Reading a nanobody interface on carboxymuconolactone decarboxylase, trial by trial

The target here is carboxymuconolactone decarboxylase, possibly a single domain of it, and the binder is a nanobody. All structures and binding outcomes below come from computation; none was measured. Residues are numbered sequentially along each chain, not by an antibody scheme.

Target sequence: MKSTLNTFQTEAPDVAKAFDNLVEALKSTTGLDAKTKQLIYISMKASTGDSTSVFFHVKMAKKLGATREEIKDTILITLTVCGLKGVSSCLQTALDAYDND

Starting nanobody: QVQLVESGGGLVQAGGSLRLSCAASGRTSSLFAMGWFRQAQGKEREFVATIILEIDEPYYTNSVKGRFTISRDDATNTVYLQMNSLKPEDTAIYYCAALSMRFDDDPREAESYNYWGQGTQVTVSS

Predicted complex (target, then binder):
């Protein structure tokens, strides 16, 4: 079955394995709790206008105890980084993801 | 690194039910989502259902909502697709897929999935 990531796995299996190990290592660091990691990740994705990533990660953050106000602030602080891009691309999506279980 | 084995396909009359299984082995602790895609003869592969493993949250394409249920058994690393009220348009090869966490992951998009099973045929006769 072909996909962009399946091609990566097939054509460079050792590199793909190393990348998976990196992701696992980053998930296991303890300097930030899981909720905080999700909120930071949401801000980074919102700053690039990636509303799909924001949608799914808001659901994950909510499961970890993030409040609606924390999600709203996470999007709003991108105003000082990328102007309106994060808010215009992601605020409605983020609040919809939070509100629609 | 992760191997996926589907089972449970077959021939069924319209209105009937089937249960697909997908057993995952290998480095399954790194998986973000497992799901099902299907491809009918002459058509593009389409999303059916997925479950985000850490939060146990399912997502479905609109045409299967209320008829199909995705679930999992953590003890056996197995994901199931219970397909009820089957229709002839559900006829397709059903592929299990697994996604490890990556940047820009959308578990509803086939391009986000890096592990795929061999597929199992589901045929729904009128």
């Amino acid at each position: 079955m072909k996909s962009t990531l399946n091609t990566f796995q097939t054509e460079a299996p050792d590199v793909a394995k190393a990348f998976d190990n990196l992701v696992e290592a980053l998930k296991s660091t303890t300097g930030l709790d899981a909720k905080t990691k999700q909120l930071i990740y949401i801000s980074m994705k919102a700053s690039t206008g990636d509303s799909t990533s924001v949608f799914f990660h808001v659901k994950m953050a909510k499961k970890l105890g993030a409040t609606r106000e924390e999600i709203k602030d996470t999007i709003l602080i991108t105003l000082t980084v990328c102007g309106l891009k994060g808010v215009s691309s992601c605020l409605q999506t983020a609040l919809d993801a939070y509100d629609n279980d | 690194q992760v191997q996926l084995v589907e089972s449970g396909g077959g021939l069924v009359q319209a209105g009937g039910s089937l249960r697909l299984s997908c057993a995952a082995s290998g480095r399954t602790s790194s998986l973000f989502a497992m799901g099902w895609f299907r491809q009918a003869q002459g058509k593009e592969r389409e999303f059916v259902a997925t479950i985000i493993l850490e939060i146990d949250e399912p997502y479905y394409t609109n045409s299967v909502k209320g008829r199909f249920t995705i679930s999992r058994d953590d003890a056996t690393n197995t994901v199931y697709l219970q397909m009820n009220s089957l229709k002839p348009e559900d006829t397709a090869i059903y592929y299990c897929a697994a996604l490890s966490m990556r940047f820009d992951d959308d578990p509803r998009e086939a391009e986000s999935y890096n592990y795929w099973g061999q597929g199992t045929q589901v045929t729904v006769s009128s």

The starting design was modelled against a mostly helical face of the target, with the target's first few residues at one edge. Charge pairs were spread across the interface: the binder's R27 (CDR1) with the target's E24, E54 (CDR2) with K27, and R102 and D104 (CDR3) with D20 and K45. The binder's I52 and Y59 (CDR2) and P107 and R108 (CDR3) gathered around the target's F56. Beside the target's N-terminus, the binder's E111 and Y113 bonded to S3 and T4. Each trial below changed one or two binder residues in the current lead, meaning the best design up to that point.

Trial 1 made R27K/S100N, in CDR1 and CDR3. Binding verdict, as predicted: steady, so the lead stayed as it was. K27 kept both the hydrogen bond to the target's N21 and the salt bridge to E24, and N100 kept the hydrogen bond to D20. Probably each swap was mild because it preserved the character of the side chain: positive for positive, polar for polar.

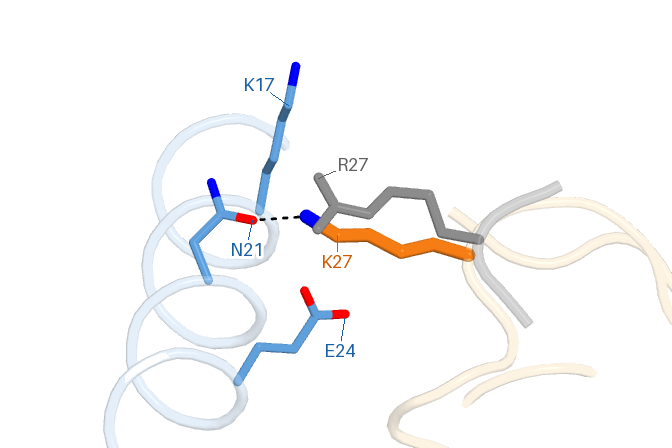
Close-up of R27K, with the old side chain in gray, the new one in orange and the target's K17, N21 and E24 in blue. Throughout, dashed lines are the polar contacts of just the one model drawn; the text counts only contacts that most of the models share.

Trial 2 made S112D alone, late in CDR3. The variant was expected to bind the target about as well as the current lead, which was kept. Residue 112 only grazed the target's L5 before and after. The binder's S100 lost its hydrogen bond to D20, yet the prediction hardly moved. A side chain with so little contact probably has little say in binding.

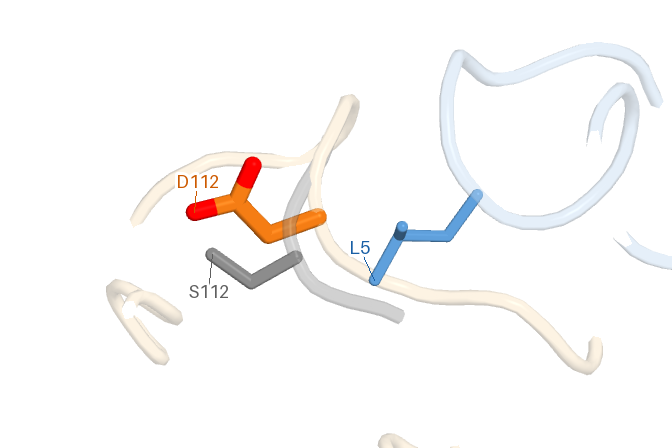
Close-up of S112D beside the target's L5.

Trial 3 made D104Q/P107E, both in CDR3. With these in place, the binder appeared in the predictions to underperform the current lead, and they were dropped. D104 had paired with the target's K45, though it also sat near the like-charged D50, and P107 had rested against F56. The new side chains could not be placed reliably. Glutamine has no charge to offer K45, and glutamate is a poor match for an aromatic ring; either could have contributed.

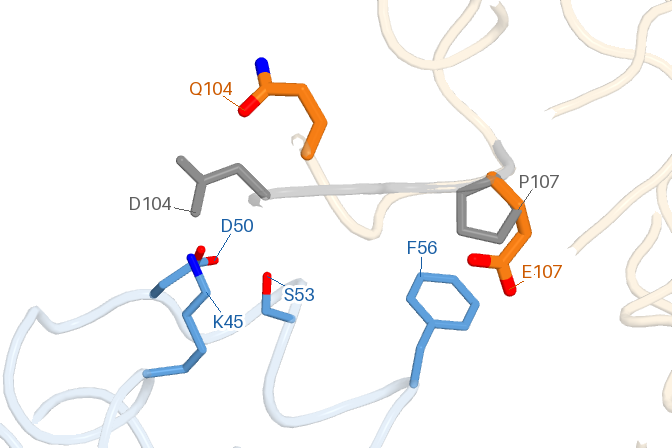
Close-up of D104Q/P107E, laid onto the earlier design's pose, with the target's K45, D50, S53 and F56.

Trial 4 made I52R/Y113L, in CDR2 and CDR3. The pair was predicted to reduce affinity for the target, and the lead stood. I52 had lain against the target's F56, while Y113 had bonded to S3 through its backbone. Neither replacement had a dependable modelled position. Putting a charged arginine where a greasy side chain met an aromatic ring is a plausible cause, but the pair cannot be separated.

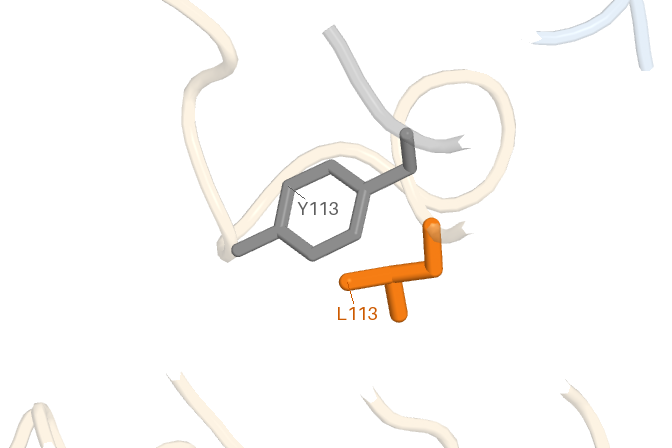
Close-up of Y113L, with no target residue close enough to be drawn.

Trial 5 made S100N/R108Y in CDR3. Binding verdict, again only predicted: steady, with no change of lead. N100 held the hydrogen bond to the target's D20. Y108 stayed on F56 and added contact with T52. Elsewhere the binder's E54 exchanged its salt bridge with K27 for a backbone hydrogen bond to K63. An aromatic residue at 108 seemed at least tolerable next to F56.

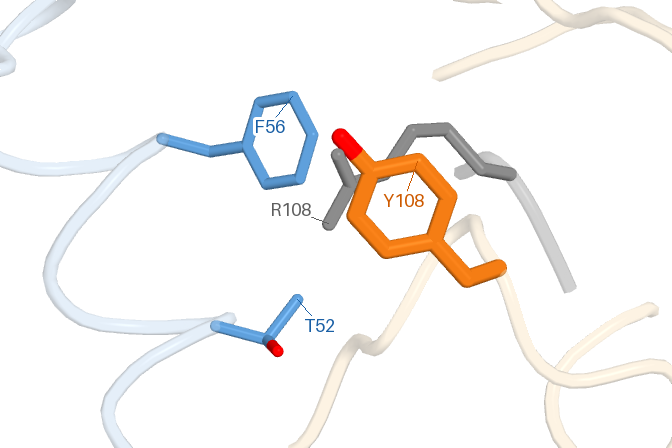
Close-up of R108Y with the target's T52 and F56.

Trial 6 made Y59N/Y113K, in CDR2 and CDR3. The variant was expected to bind less tightly than the current lead, so it was set aside. Y59 had covered the target's F56 and K59, and Y113 had supplied its backbone bond to S3. Neither new residue was modelled with confidence. Asparagine lacks the ring that Y59 laid on F56, which may be part of the loss. Residue 113 had now been changed in two weaker pairs, though never alone.

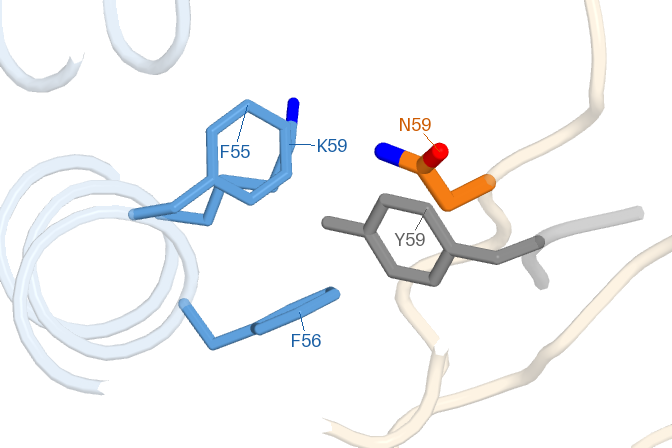
Close-up of Y59N with the target's F55, F56 and K59.

Trial 7 made S30I/D106I, in CDR1 and CDR3. With both in place, the binder appeared to fall behind the current lead in the predictions, and neither was kept. S30 had only brushed the target's E24 and K27, whereas D106 had sat against T52. The modelled positions of both isoleucines were unreliable, so the contacts do not say which one did the harm.

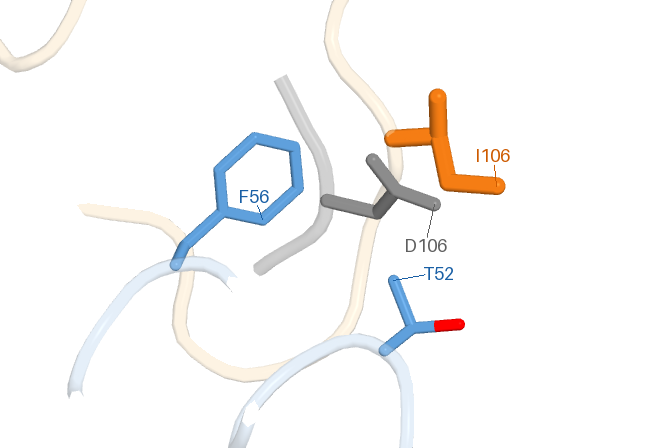
Close-up of D106I with the target's T52 and F56.

Trial 8 made R27Q/S30I, both in CDR1. This pair was predicted to enhance affinity for the target, and it became the current lead. Q27 gave up the salt bridge but kept hydrogen bonds to N21 and E24. I30 now lay on the target's D20, V23 and E24, where serine had hardly touched anything. Several CDR3 contacts disappeared, including D104's salt bridge with K45. The added greasy contact with V23 may have outweighed them, though the two substitutions were not separated.

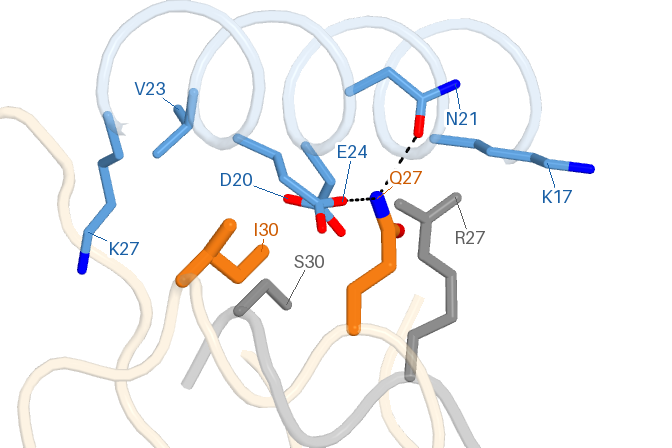
Close-up of R27Q/S30I with the target's K17, D20, N21, V23, E24 and K27.

Trial 9 made F103V/R108F in CDR3. Binding verdict: improved, according to the prediction, and both were carried forward. In the lead, F103 had only skimmed the target's K45; V103 formed a backbone hydrogen bond to it. F108 settled on F56, which R108 had just grazed. The neighboring D105 gained contacts with Y41, S53 and H57. One likely contributor is ring-to-ring contact at F56, but credit belongs to the pair.

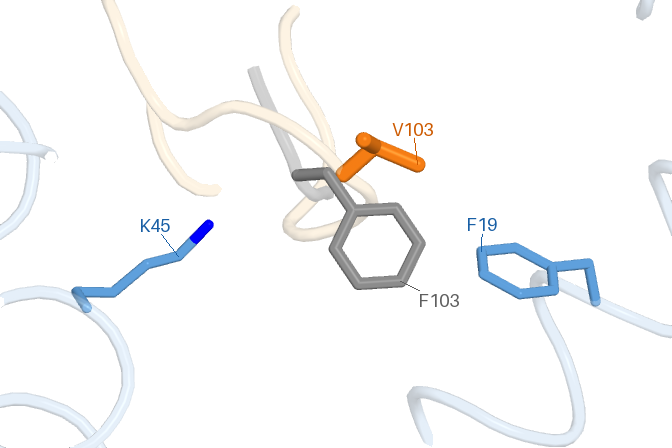
Close-up of F103V with the target's F19 and K45.

Trial 10 made R102Y/Y115F in CDR3. The variant was expected to bind more tightly than the current lead, and it took over. R102 had only touched the target's F19 lightly; Y102 lay against Y41. F115 lost tyrosine's hydrogen bonds to Q9 and D20 but stayed in contact with Q9. Elsewhere V103 reached F19 while losing its backbone bond to K45. An aromatic partner for Y41 may have helped, though the pair was not split.

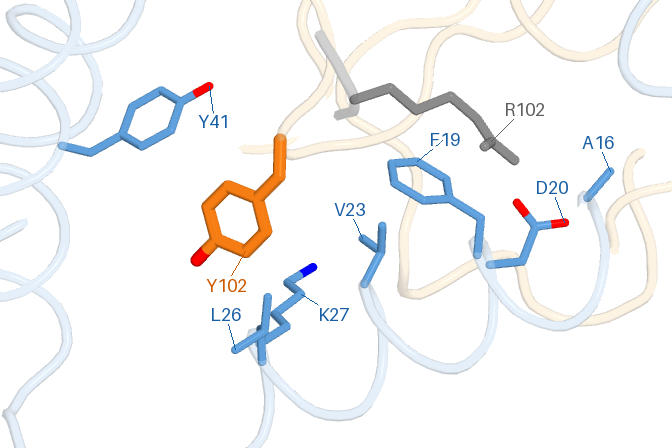
Close-up of R102Y with the target's A16, F19, D20, V23, L26, K27 and Y41.

Trial 11 made I30Y/S112T, in CDR1 and CDR3. With these in place, the binder was predicted to underperform the current lead, which remained. Y30 gained a hydrogen bond to the target's D20 and kept contact with D20 and V23, but left E24. T112 still only grazed L5. The binder's Q1 lost a backbone bond to D20, and F32 and E54 lost contacts too. The bulkier tyrosine may have disturbed its surroundings.

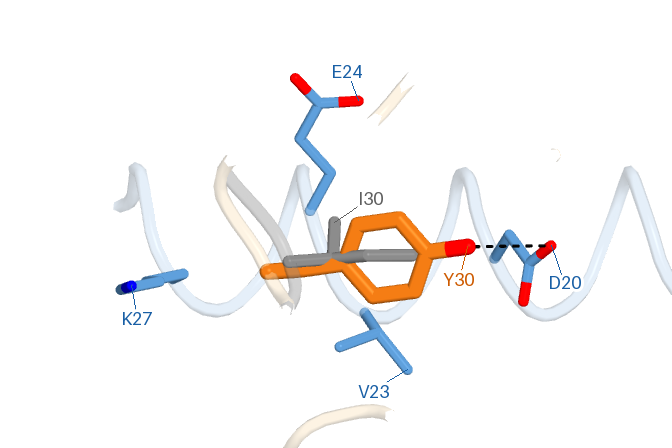
Close-up of I30Y with the target's D20, V23, E24 and K27.

Trial 12 made S29V/S112V, in CDR1 and CDR3. The pair was predicted to reduce affinity, and it was not kept. S29 had made a backbone hydrogen bond to the target's K27; V29 instead lay against D20. Nearby, Q27 lost its hydrogen bonds to N21 and E24, and Q1 its backbone bond to D20. Y102 gained contacts with F8, Q9 and F19, evidently without compensating. Greasy valine beside a charged aspartate is a doubtful match.

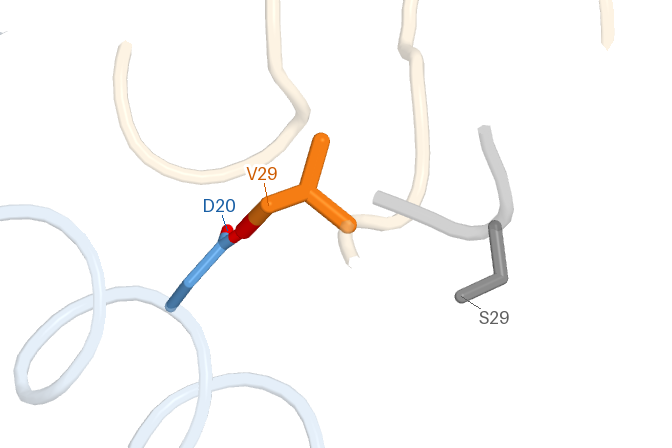
Close-up of S29V, with the old binder laid onto the new pose, and the target's D20.

Trial 13 made D105F/F115W in CDR3. Binding verdict, by prediction: worsened, and the lead held. D105 had hydrogen bonds to the target's Y41 and H57 and a backbone one to S53. F105 kept contact with S53 and H57 and added F56, but all those hydrogen bonds were gone. W115 shifted from Q9 to D20. Losing polar contacts at 105 is a reasonable suspect, with tryptophan's bulk another.

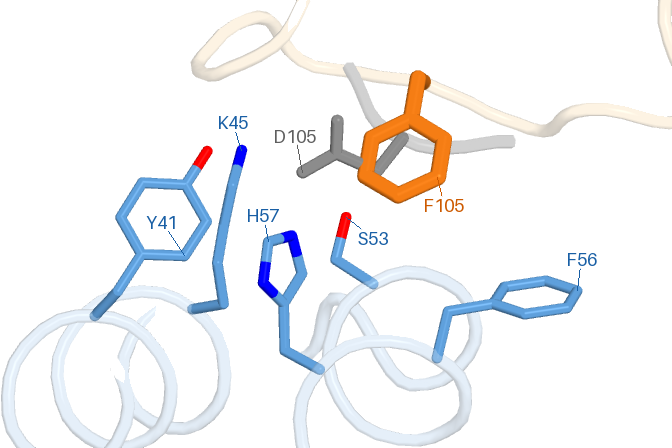
Close-up of D105F with the target's Y41, K45, S53, F56 and H57.

Trial 14 made D105N/A110Q in CDR3. This variant was expected to bind about as well as the current lead, which was retained. N105 lost the hydrogen bond to the target's Y41 but kept the one to H57 and the backbone one to S53. Q110, like A110, made only slight contact with S3. Asparagine is close to aspartate in size and still polar, which probably explains the mild result.

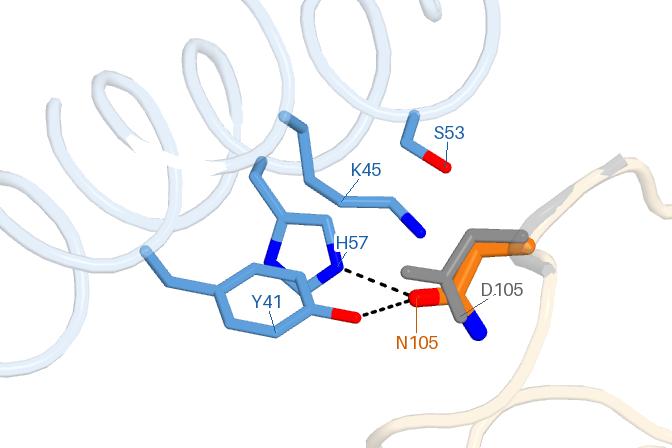
Close-up of D105N with the target's Y41, K45, S53 and H57.

Trial 15 made E54R/E111L, in CDR2 and CDR3. With both in place, the binder appeared in the predictions to do worse than the current lead, and they were discarded. R54 stayed on the target's M60 but lost the backbone bond to K63. L111 gave up contact with S3 and the hydrogen bonds to T4, leaving a light touch on L5. Leucine cannot replace glutamate's hydrogen bonds, and arginine brings positive charge towards a lysine-rich patch.

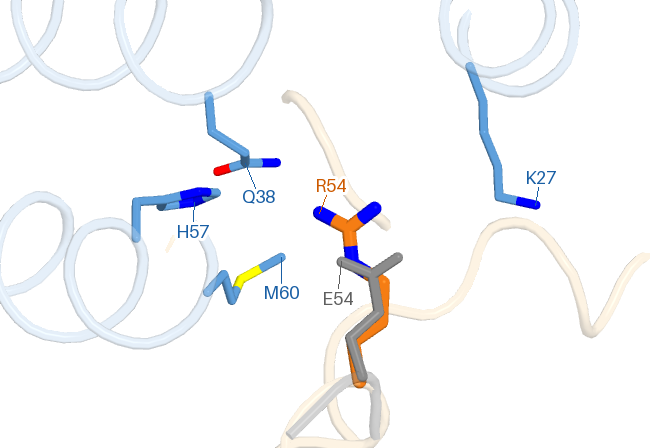
Close-up of E54R with the target's K27, Q38, H57 and M60.

Trial 16 made I52F/S112I, in CDR2 and CDR3. The pair was predicted to reduce affinity by a large margin, so the lead was unchanged. F52 still lay on the target's F56, and I112 still only grazed L5. The binder did lose E54's backbone bond to K63, V103's contact with F19 and D105's hydrogen bond to Y41. Added bulk may have disturbed the fit, but these contacts do not fully explain so large a drop.

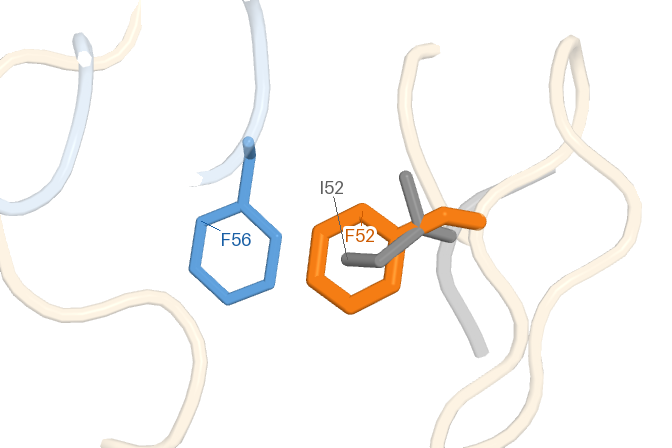
Close-up of I52F with the target's F56.

Trial 17 made N114A alone, near the end of CDR3. Binding verdict, as modelled: improved, and the substitution joined the lead. N114 had only touched the target's L5, N6 and Q9 lightly. A114 sat firmly on L5 and made a backbone hydrogen bond to N6, which needs nothing from the side chain. The binder's W116 also gained contact with N6. A smaller residue probably allowed a closer approach, and here the gain belongs to a single substitution.

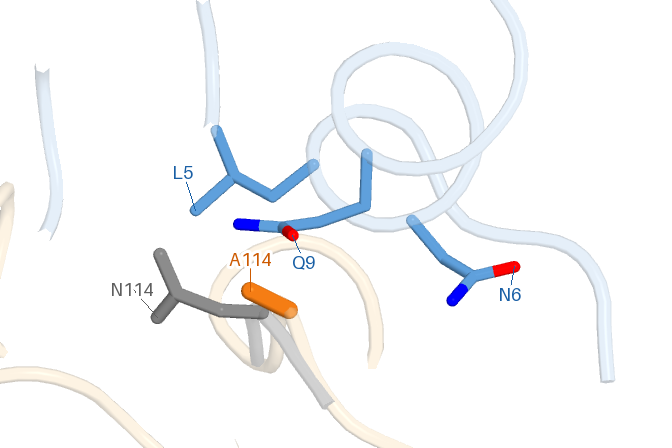
Close-up of N114A with the target's L5, N6 and Q9.

Trial 18 made Q27K/D106N, in CDR1 and CDR3. The variant was expected to match the current lead, and nothing was carried forward. K27 regained a salt bridge with the target's E24, kept the hydrogen bond to N21 and touched D20. N106 stayed against T52, just as D106 had. The restored charge pair brought no clear predicted benefit.

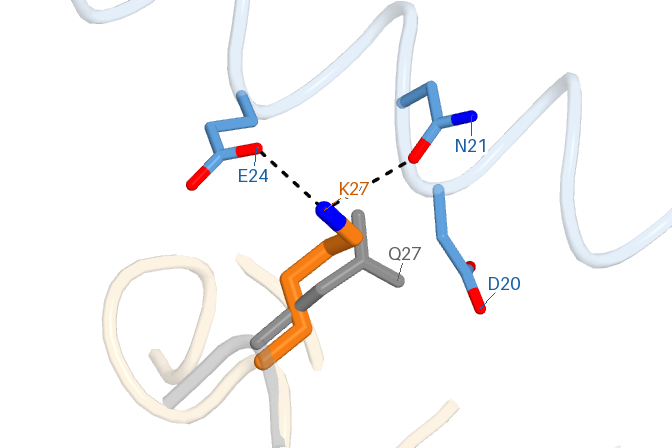
Close-up of Q27K with the target's D20, N21 and E24.

Trial 19 made F108L/A114W in CDR3. With these in place, the binder was predicted to fall far behind the current lead, which stayed. L108 lost its steady contact with the target's F56. W114 covered L5, F8, Q9 and F19 but lost the backbone bond to N6, and hydrogen bonds from the binder's R45 to K2 and E111 to T4 vanished. Tryptophan's bulk probably displaced its neighbors, while leucine lacks the ring that F108 offered F56.

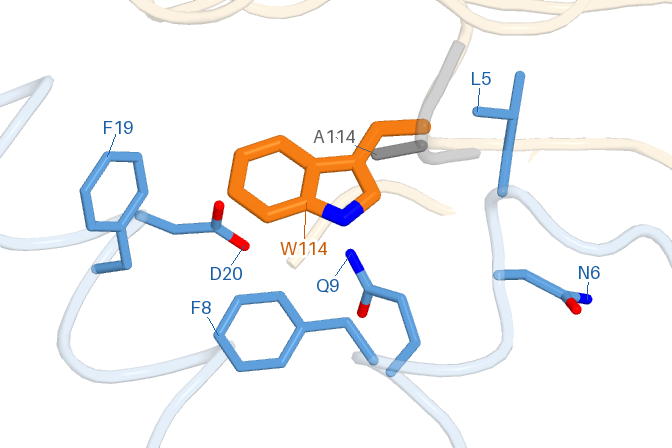
Close-up of A114W with the target's L5, N6, F8, Q9, F19 and D20.

The overall best was therefore the design reached in trial 17, predicted to bind far better than the start. It carries R27Q, S30I, R102Y, F103V, R108F, N114A and Y115F.

Best design: QVQLVESGGGLVQAGGSLRLSCAASGQTSILFAMGWFRQAQGKEREFVATIILEIDEPYYTNSVKGRFTISRDDATNTVYLQMNSLKPEDTAIYYCAALSMYVDDDPFEAESYAFWGQGTQVTVSS

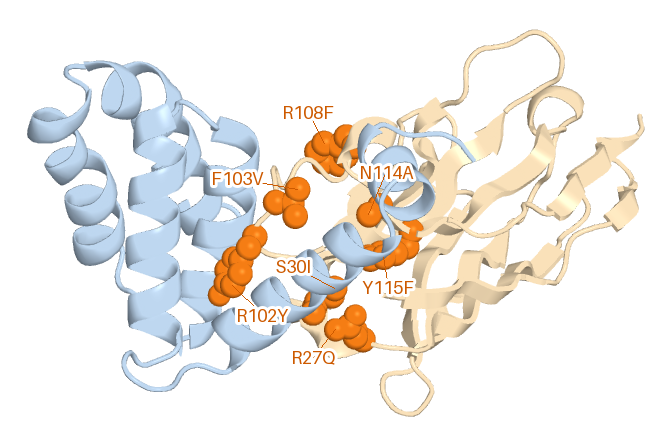
The whole final complex, with the target in pale blue, the binder in pale orange and the side chains that differ from the start as orange spheres.

What does this target want from a binder? The predictions favor a greasy, partly aromatic center around the target's F56. The binder's I52, Y59, P107 and F108 all meet it; an aromatic side chain suits 108, while I52 and Y59 are best left alone. In CDR1, isoleucine at 30 fits against V23 and the flanks of D20 and E24, though its gain came together with R27Q. Position 27 accepts arginine, lysine or glutamine, so a full salt bridge to E24 seems optional.

Polar side chains matter at the edges. Position 105 favors a small polar residue near S53 and H57, and E111 appears worth keeping for T4. Negative charge suits 54 and 104, close to the target's lysines. At 114 the evidence is cleanest: small is better, and alanine gained on its own. Y102 and F115 look favorable, but they arrived together.

The predictions advise against arginine or extra bulk at 52, tryptophan at 114 or 115, and changes at Y113, although all of these were tested only in pairs. Position 112 offers little to gain: aspartate alone was neutral, and its other replacements appeared only in weaker pairs.